Client: An arginine on a helix is the feature that stands out in my target's binding site, and an acidic loop of my nanobody is modelled against it. The target is a carboxymuconolactone decarboxylase family protein from Actinomycetes, possibly one domain of a longer chain.
Target sequence: MLSTGPDAAPSPLPAHVAAQADELDPHFGEYLRLQSRMRSVSGPGTLTVRERAFATMSVDVHYQTLEESFEVHVRRALGAGATEQDVRAVLRFNAQFGTTRAWRAWKALNALLVTA
Starting nanobody sequence: QVQLQESGGGLVQPGGSLRLSCAASGSTDGIIIIGWYRQAPGKQREQVATIIDEGGTNYADSVKGRFTISRDNAKNTVYLQMNSLKPEDTAVYYCNALYYVGLEKVSHSWGQGTQVTVSS

The predicted pose of the binder on its target:
Amino acid sequence: MLSTGPDAAPSPLPAHVAAQADELDPHFGEYLRLQSRMRSVSGPGTLTVRERAFATMSVDVHYQTLEESFEVHVRRALGAGATEQDVRAVLRFNAQFGTTRAWRAWKALNALLVTA
Amino acid sequence: QVQLQESGGGLVQPGGSLRLSCAASGSTDGIIIIGWYRQAPGKQREQVATIIDEGGTNYADSVKGRFTISRDNAKNTVYLQMNSLKPEDTAVYYCNALYYVGLEKVSHSWGQGTQVTVSS
Repeated sequence: MLSTGPDAAPSPLPAHVAAQADELDPHFGEYLRLQSRMRSVSGPGTLTVRERAFATMSVDVHYQTLEESFEVHVRRALGAGATEQDVRAVLRFNAQFGTTRAWRAWKALNALLVTA
Repeated sequence: QVQLQESGGGLVQPGGSLRLSCAASGSTDGIIIIGWYRQAPGKQREQVATIIDEGGTNYADSVKGRFTISRDNAKNTVYLQMNSLKPEDTAVYYCNALYYVGLEKVSHSWGQGTQVTVSS
């Protein structure tokens, strides 16, 4: 996310997304803002960007949310220092919980990678 | 919507340098990943360099150590500094952004491309 300040950390929830959510339901908008803040916490006892991306990729495998959400999580993992081999290892690990679902995620990953 | 405008391409000799710029406008606070791709004639488009909203960068192996991606958040602009250019770097360079359009919905925007030619 490109923030509005020179050194500002990425905004937890983009303003236009927040506005759309509040327009539909301001209470759900509050949940989304809290969710976004909790994903951004750092410090002792929290997950790194890489760890969060791997955790959410695993959820994507099992819910089969392998489109836009999956792309975001894969791209964040790579941007946080994960290699393609690391990302594939996460999918392979998840095959123990549902091989066909992990295989579909593997195919989705191949479609995302430019050189694949 | 996010609109992207590239600039800075041109003709340069091997070993030379160029700096590409990608100015983003519109819903720029929703950008998750922005960066550079390139396509040489007869080849598939390939990732060159990207930067994520949390600051991490990713580079193709072929450009590591020679190219640097950076951003200026105040200007909503991403730069690609290309040093030690080789004939193999000749391509049309495209800026691409992945960004939120709504709840759990994303879209890509592409610039029009800028030609980089490395030739003696």

Consultant: That arginine is the target's Arg76, paired in the starting model with the binder's Asp53 in CDR2. Numbers simply count along each chain, not by an antibody scheme. Every structure and every binding outcome discussed here is a computer prediction; none has been measured.

Client: The first step takes two mutations together: tyrosine in place of Asn58 in CDR2, and aspartate in place of Gly102 in CDR3. Asn58 only grazes the target's Leu78, and Gly102 lies loosely near its Val17 and Gln20. Would the pair tighten or loosen the predicted grip on the target?

Consultant: Tighten it, by prediction, so this becomes the parent sequence. Tyr58 now packs against the target's Leu78, while Asp102 still makes only loose contact, near His16, Val17 and Gln20. The backbone of the binder's Val101 also gains a hydrogen bond to His16. Tyrosine's larger, aromatic side chain probably suits Leu78 better than asparagine does, though the two mutations aren't separated.

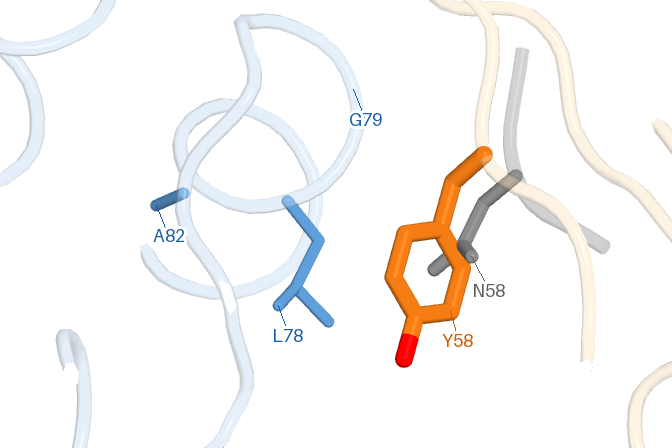
Tyrosine in place of the binder's Asn58 (old side chain gray, new one orange), with the target's Leu78, Gly79 and Ala82 in blue. In every panel, a dashed line is a polar contact in that particular model; only those that persist from model to model count as bonds in the text.

Client: Next, leucine in place of Asn96, at the start of CDR3. Asn96 has no steady contact with the target. True or false: this mutation strengthens predicted binding?

Consultant: False; binding is predicted to get weaker, and the parent sequence stays. The model doesn't settle on a reliable pose for the variant. Since Asn96 wasn't holding the target, the contacts don't explain the loss.

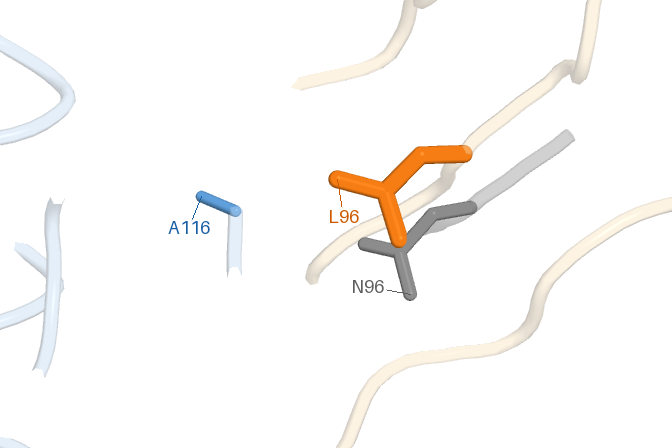
Leucine in place of the binder's Asn96, with the target's Ala116.

Client: Now valine in place of Ser27 in CDR1, together with phenylalanine in place of Tyr58. Ser27 lightly touches the target's His16, and Tyr58 packs on Leu78. What happens to predicted binding when the binder carries both?

Consultant: Binding probably deteriorates, so the parent sequence is kept. Val27 packs more firmly on His16, but Phe58 moves to the target's Ala80 and Gly81. The binder's Glu54 gains salt bridges with Arg39 and Arg52 and packs on Arg76, while Leu98 loses Glu71. On balance these contacts don't account for the result, nor can the blame be assigned to either mutation.

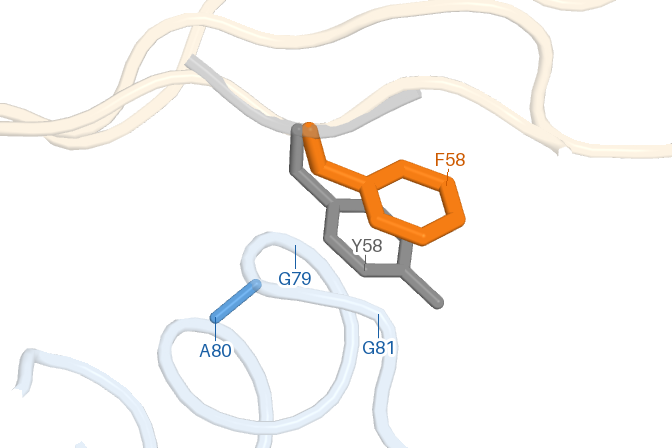
Phenylalanine in place of the binder's Tyr58, with the target's Gly79, Ala80 and Gly81.

Client: The next step puts leucine in place of Glu54 in CDR2 and asparagine in place of His108 in CDR3. Glu54 packs on the target's Val49 and forms a salt bridge with Arg76; His108 hydrogen-bonds to Glu71. Is predicted binding lost?

Consultant: Yes, a decline is predicted, and the parent sequence is unchanged. No trustworthy pose emerges, so the new contacts can't be read. One likely factor is that leucine has no charge to offer Arg76, but His108 changed too.

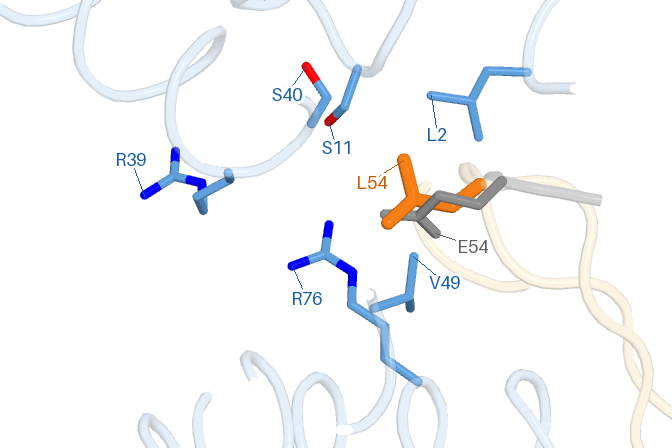
Leucine in place of the binder's Glu54, with the target's Leu2, Ser11, Arg39, Ser40, Val49 and Arg76.

Client: Then isoleucine in place of Asp29 in CDR1, with valine in place of Ile52 in CDR2. Asp29 packs on the target's Pro14 and hydrogen-bonds to the backbone of Ala15; Ile52 packs on Arg76 and Gly79. In terms of predicted binding, is this variant an improvement or a regression over the parent sequence?

Consultant: A regression, by prediction; the parent sequence stands. Ile29 keeps Pro14 but not the hydrogen bond, which its nonpolar side chain can't make. Val52 keeps both of its contacts. The pose shifts: Glu54 gains a salt bridge with the target's Arg52 and packs on Arg76, Tyr58 packs on Gly79, and Leu98 loses Glu71. The lost hydrogen bond may matter, but the pairing leaves that open.

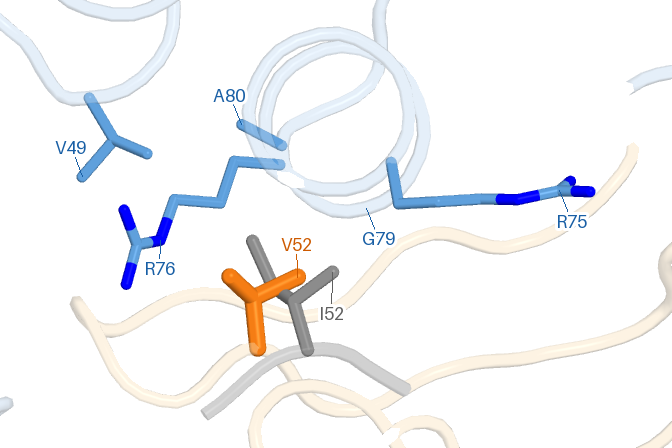
Valine in place of the binder's Ile52, with the target's Val49, Arg75, Arg76, Gly79 and Ala80.

Client: I would like to know whether tyrosine in place of Asp29, together with glycine in place of Asp53, tends to improve or spoil predicted binding. Asp29 has the contacts you just described in the parent, and Asp53 forms a salt bridge with the target's Arg76.

Consultant: It tends to spoil it, and the predicted drop is large. The parent sequence remains. The variant has no dependable pose. Glycine has no side chain with which to answer Arg76's charge, a plausible cause, though Asp29 changed as well.

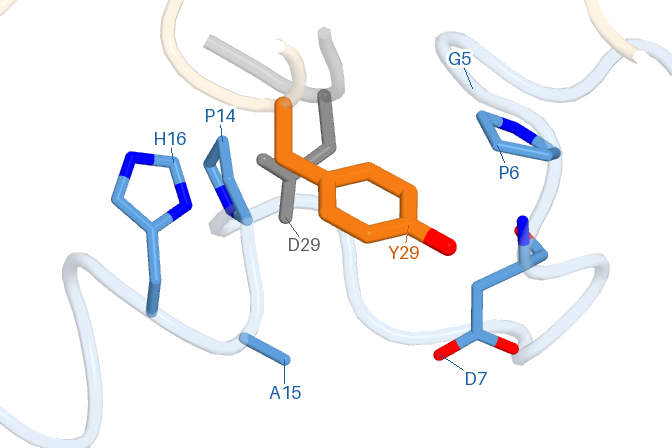
Tyrosine in place of the binder's Asp29, with the target's Gly5, Pro6, Asp7, Pro14, Ala15 and His16.

Client: Now a single mutation in CDR3, phenylalanine in place of Leu98, which packs on the target's Glu71 and Val72. Would it tighten or loosen the predicted grip?

Consultant: Tighten it, by prediction, and this variant becomes the parent sequence. Phe98 keeps both contacts and adds Arg75, probably because its aromatic ring is larger. The pose shifts too. Asp29 hydrogen-bonds to the target's His16, Ile32 packs on Arg76, and Gln47 hydrogen-bonds to the backbone of Leu78. In exchange, Ile52 loses Arg76, Tyr58 loses Leu78 and Leu103 loses Leu32.

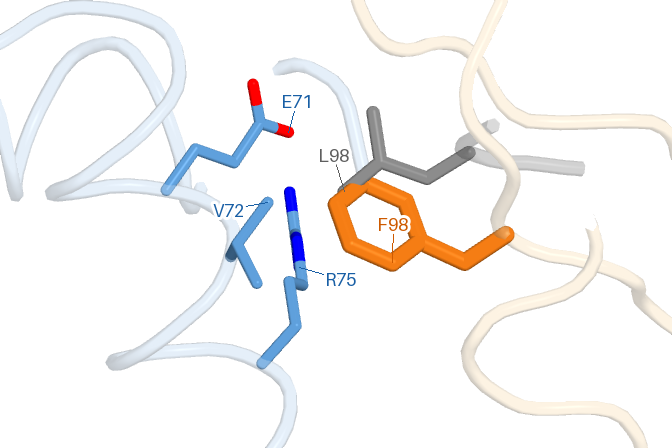
Phenylalanine in place of the binder's Leu98, with the target's Glu71, Val72 and Arg75.

Client: True or false: phenylalanine in place of Ile51 in CDR2 strengthens predicted binding? Ile51 has no steady contact with the target.

Consultant: False; weaker binding is predicted, and the parent sequence holds. Phe51 doesn't reach the target either, but the pose shifts around it. Asp53 packs on the target's Arg76 and Tyr58 on Gly81, while Glu54 loses its packing on Arg39 and its salt bridges with Arg39 and Arg52. The bulkier ring may disturb the loop that presents Glu54.

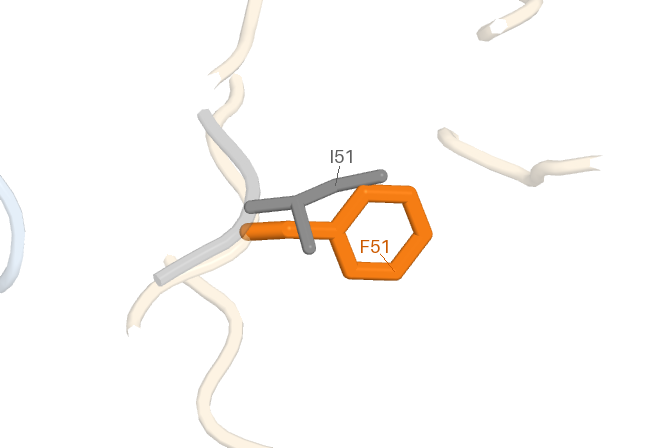
Phenylalanine in place of the binder's Ile51, with no target residue close enough to be drawn.

Client: What happens to predicted binding when serine takes the place of Glu54, alone? In the current parent, Glu54 packs on the target's Arg39 and Arg76 and forms salt bridges with Arg39, Arg52 and Arg76.

Consultant: Binding probably deteriorates; the parent sequence stays. Ser54 still packs on Arg39, but every salt bridge is gone. Serine is small and uncharged, so it likely can't replace glutamate among three arginines.

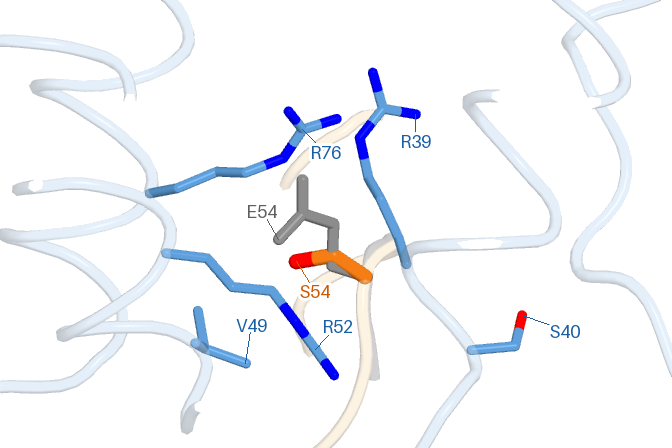
Serine in place of the binder's Glu54, with the target's Arg39, Ser40, Val49, Arg52 and Arg76.

Client: Is predicted binding lost with glutamate in place of Val101 in CDR3? Val101 hydrogen-bonds to the target's His16 through its backbone.

Consultant: No, it's preserved at about the same predicted level, and the parent sequence is retained. Glu101 makes the same backbone hydrogen bond. The side chain probably counts for little here because the backbone makes the contact.

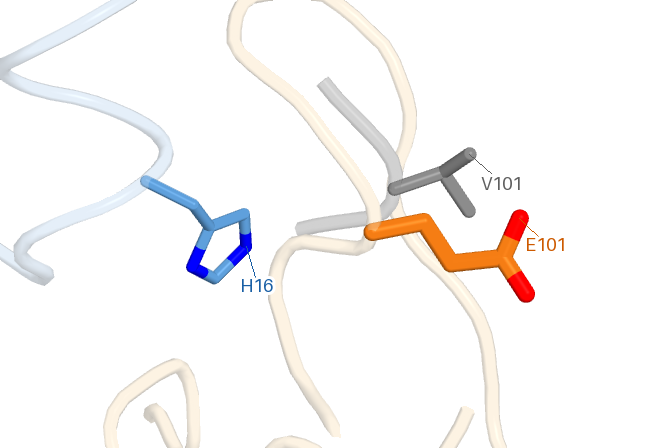
Glutamate in place of the binder's Val101, with the target's His16.

Client: The next step has glutamine in place of Asp53 and histidine in place of Val106 in CDR3. Asp53 forms a salt bridge with the target's Arg76 and a backbone hydrogen bond to Ser11; Val106 packs on Glu71. Is this variant a predicted improvement or a regression?

Consultant: A regression, and a large one by prediction. The parent sequence is untouched. The model gives no pose worth interpreting. Glutamine is neutral and can't form the salt bridge, which may explain part of the fall, but the change at Val106 may contribute.

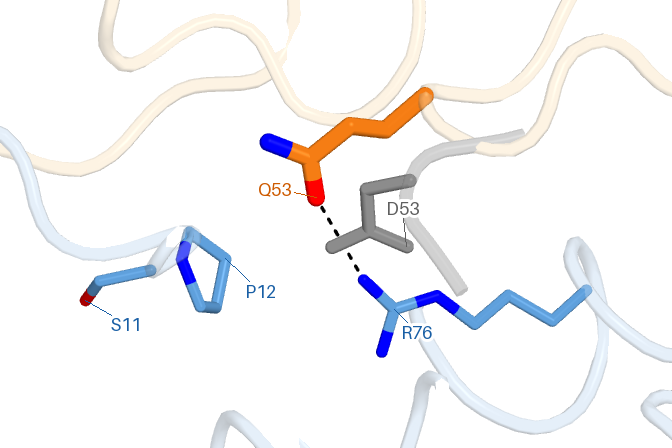
Glutamine in place of the binder's Asp53, with the target's Ser11, Pro12 and Arg76.

Client: Does isoleucine in place of Val101, with aspartate in place of Glu104, tend to improve or spoil predicted binding? Val101 has its backbone bond to the target's His16, and Glu104 sits loosely near Glu68.

Consultant: It seems to do neither; predicted binding is about level, and the parent sequence is kept. Ile101 retains the backbone hydrogen bond, Asp104 stays loosely near Glu68, and Tyr100 additionally packs on the target's Pro14. Both swaps preserve the chemical character of the side chain, which fits the small effect.

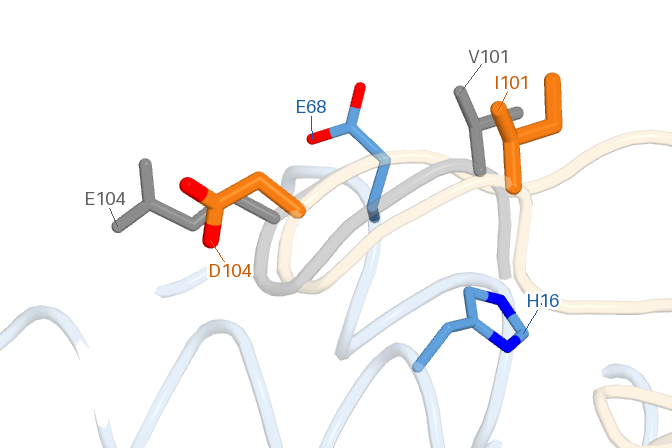
Isoleucine in place of the binder's Val101 and aspartate in place of Glu104, with the target's His16 and Glu68.

Client: Now leucine in place of Tyr100 and tyrosine in place of Leu103, both in CDR3. Tyr100 packs on the target's Val17 and Val72, with a backbone hydrogen bond to His16. Leu103 packs on Val17 and Gln20, with a backbone hydrogen bond to Gln20. Would the pair tighten or loosen the predicted grip?

Consultant: Loosen it, by prediction, so the parent sequence remains. Both backbone bonds survive. Leu100 packs on Pro14 and Val17 but loses Val72, and Tyr103 packs on Val17 and Leu32 but loses its packing on Gln20. His108 trades a hydrogen bond to the target's Arg75 for one to Glu71. Leucine's smaller, non-aromatic side chain may be the weaker fit at 100, but the two positions aren't separated.

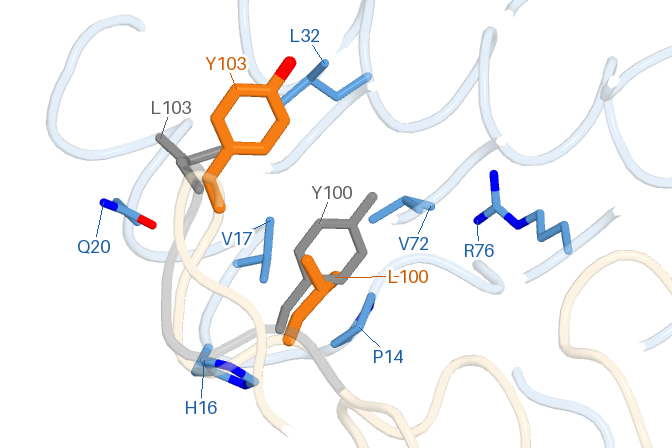
Leucine in place of the binder's Tyr100 and tyrosine in place of Leu103, with the target's Pro14, His16, Val17, Gln20, Leu32, Val72 and Arg76.

Client: True or false: serine in place of both Asp53 and Asp102 strengthens predicted binding? Asp53 still has its salt bridge with the target's Arg76 and backbone bond to Ser11; Asp102 is loosely near His16, Val17 and Gln20.

Consultant: False; binding is predicted to get much weaker, and the parent sequence stays. Ser53 merely brushes the target's Pro10 and Arg76, while Ser102 keeps the same loose contacts. Glu54 gains Val49, Tyr58 gains Gly81 and Tyr100 gains Pro14. However, Glu54 loses its salt bridge with Arg39, and Gln47 loses hydrogen bonds to the backbone of Leu78 and Gly79. The missing charge at 53 is a likely contributor.

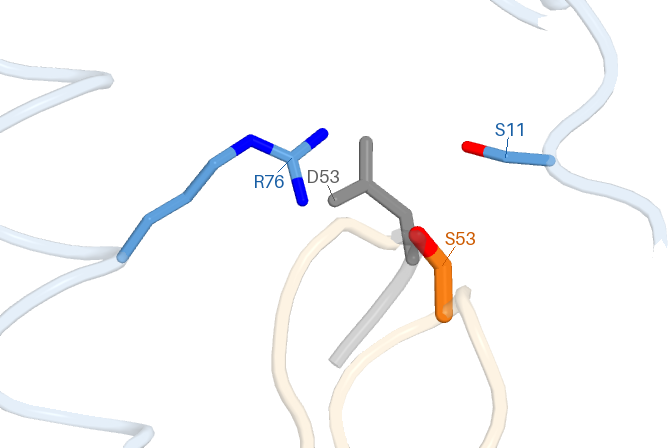
Serine in place of the binder's Asp53, with the target's Ser11 and Arg76.

Client: What happens to predicted binding with glutamate in place of Gly30 in CDR1 and valine in place of Ile52? Gly30 skims the target's Pro14 and His16; Ile52 packs on Val49, Gly79 and Ala80.

Consultant: Binding probably deteriorates, and by a lot; the parent sequence is kept. Glu30 packs on Pro14 and His16 and hydrogen-bonds to the backbone of His16. Val52 packs on Val49, Arg76 and Gly79, but no longer on Ala80. Tyr58 gains Gly81 and Tyr100 gains Pro14. Meanwhile Asp29 and the backbone of Tyr100 lose hydrogen bonds to His16, and His108 loses one to Arg75. Glu30's contacts may come at its neighbours' expense.

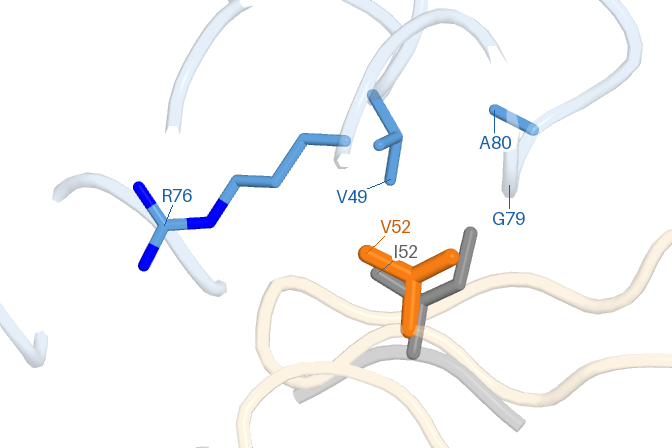
Valine in place of the binder's Ile52, with the target's Val49, Arg76, Gly79 and Ala80.

Client: Is predicted binding lost with valine in place of Ile33 in CDR1 and leucine in place of Ile52? Ile33 packs on the target's Arg75, and Ile52 has the contacts just given for the parent.

Consultant: No, it's gained, by prediction, and this variant becomes the parent sequence. Val33 touches Arg75, Arg76 and Gly79 only lightly. Leu52 packs on Val49, Arg76, Gly79 and Ala80, one residue more than before. The backbone bond from Tyr100 to His16 disappears. Leucine's nonpolar side chain seems to suit this patch, but its share of the gain isn't isolated.

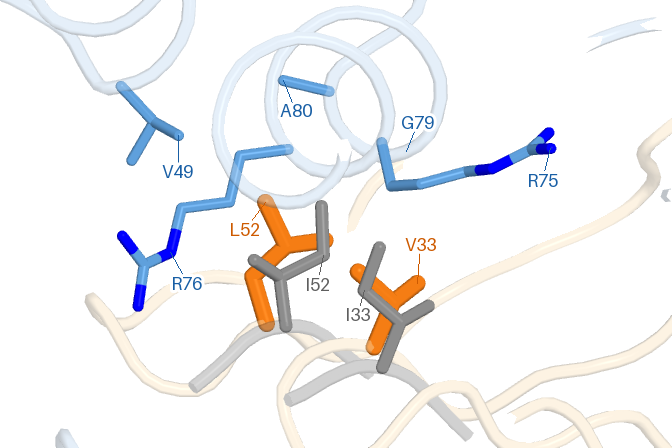
Leucine in place of the binder's Ile52 and valine in place of Ile33, with the target's Val49, Arg75, Arg76, Gly79 and Ala80.

Client: And leucine in place of Asp29, alone? Asp29 now makes light contact with the target's Pro14, Ala15 and His16. Is it a predicted improvement or a regression?

Consultant: A regression, by prediction, so the parent sequence stands. Leu29 touches Pro14 and Ala15 but not His16. Glu54 gains Val49, and Leu103 swaps Ala21 for Val17. Leucine probably can't replace aspartate's charge and polarity here.

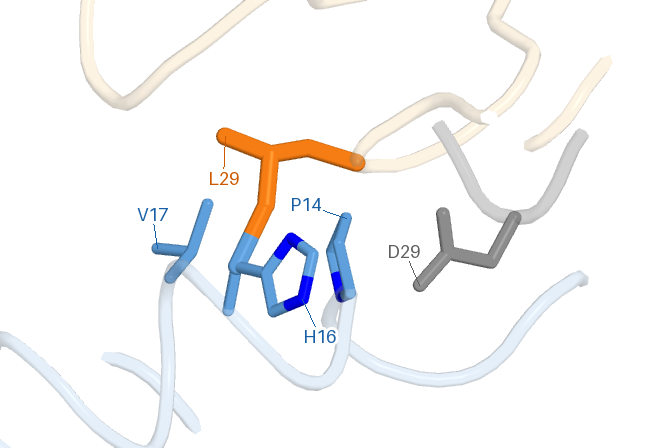
Leucine in place of the binder's Asp29, with the target's Pro14, His16 and Val17.

Client: Which sequence is the overall best?

Consultant: The parent sequence from the step before, with Val33, Leu52, Tyr58, Phe98 and Asp102. It is predicted to bind far better than the starting design, though confidence in its modelled interface is only moderate.
Final nanobody sequence: QVQLQESGGGLVQPGGSLRLSCAASGSTDGIIVIGWYRQAPGKQREQVATILDEGGTYYADSVKGRFTISRDNAKNTVYLQMNSLKPEDTAVYYCNAFYYVDLEKVSHSWGQGTQVTVSS

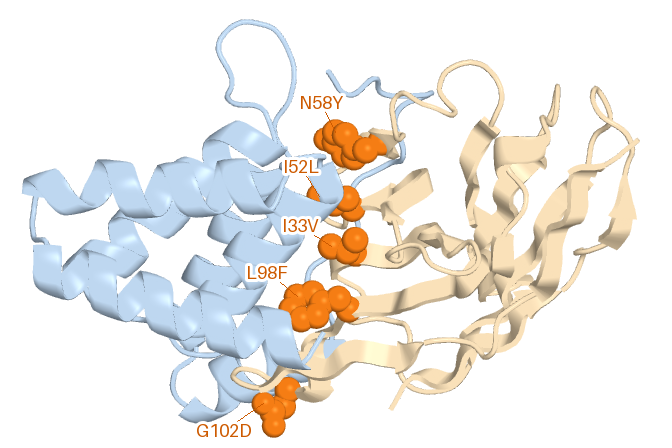
The whole final complex, with the target in pale blue, the binder in pale orange, and the side chains that differ from the start as orange spheres.

Client: So what does this target want from a binder?

Consultant: Above all, the predictions favor acidic side chains in CDR2 facing the target's arginines. Keep aspartate at 53, against Arg76: glycine, glutamine and serine all came with large predicted losses, though always beside another mutation. Keep glutamate at 54, against Arg39, Arg52 and Arg76; serine alone was predicted to weaken binding.

Beside those charges, position 52 needs a nonpolar side chain for Val49, Gly79 and Ala80. Leucine looks best and valine doubtful, though neither was tested alone. In CDR3, phenylalanine at 98 has the clearest support, covering Glu71, Val72 and Arg75. Tyrosine is favored at 100 and 58, with less certainty because other mutations came along.

Aspartate is also favored at 29, near Pro14 and His16, where nonpolar leucine alone did worse. Avoid leucine at 96 and phenylalanine at 51, even though neither position steadily touches the target, and be wary of glutamate at 30. Position 101 is tolerant, since its backbone makes the contact, so it is a sensible place to vary the side chain for other reasons.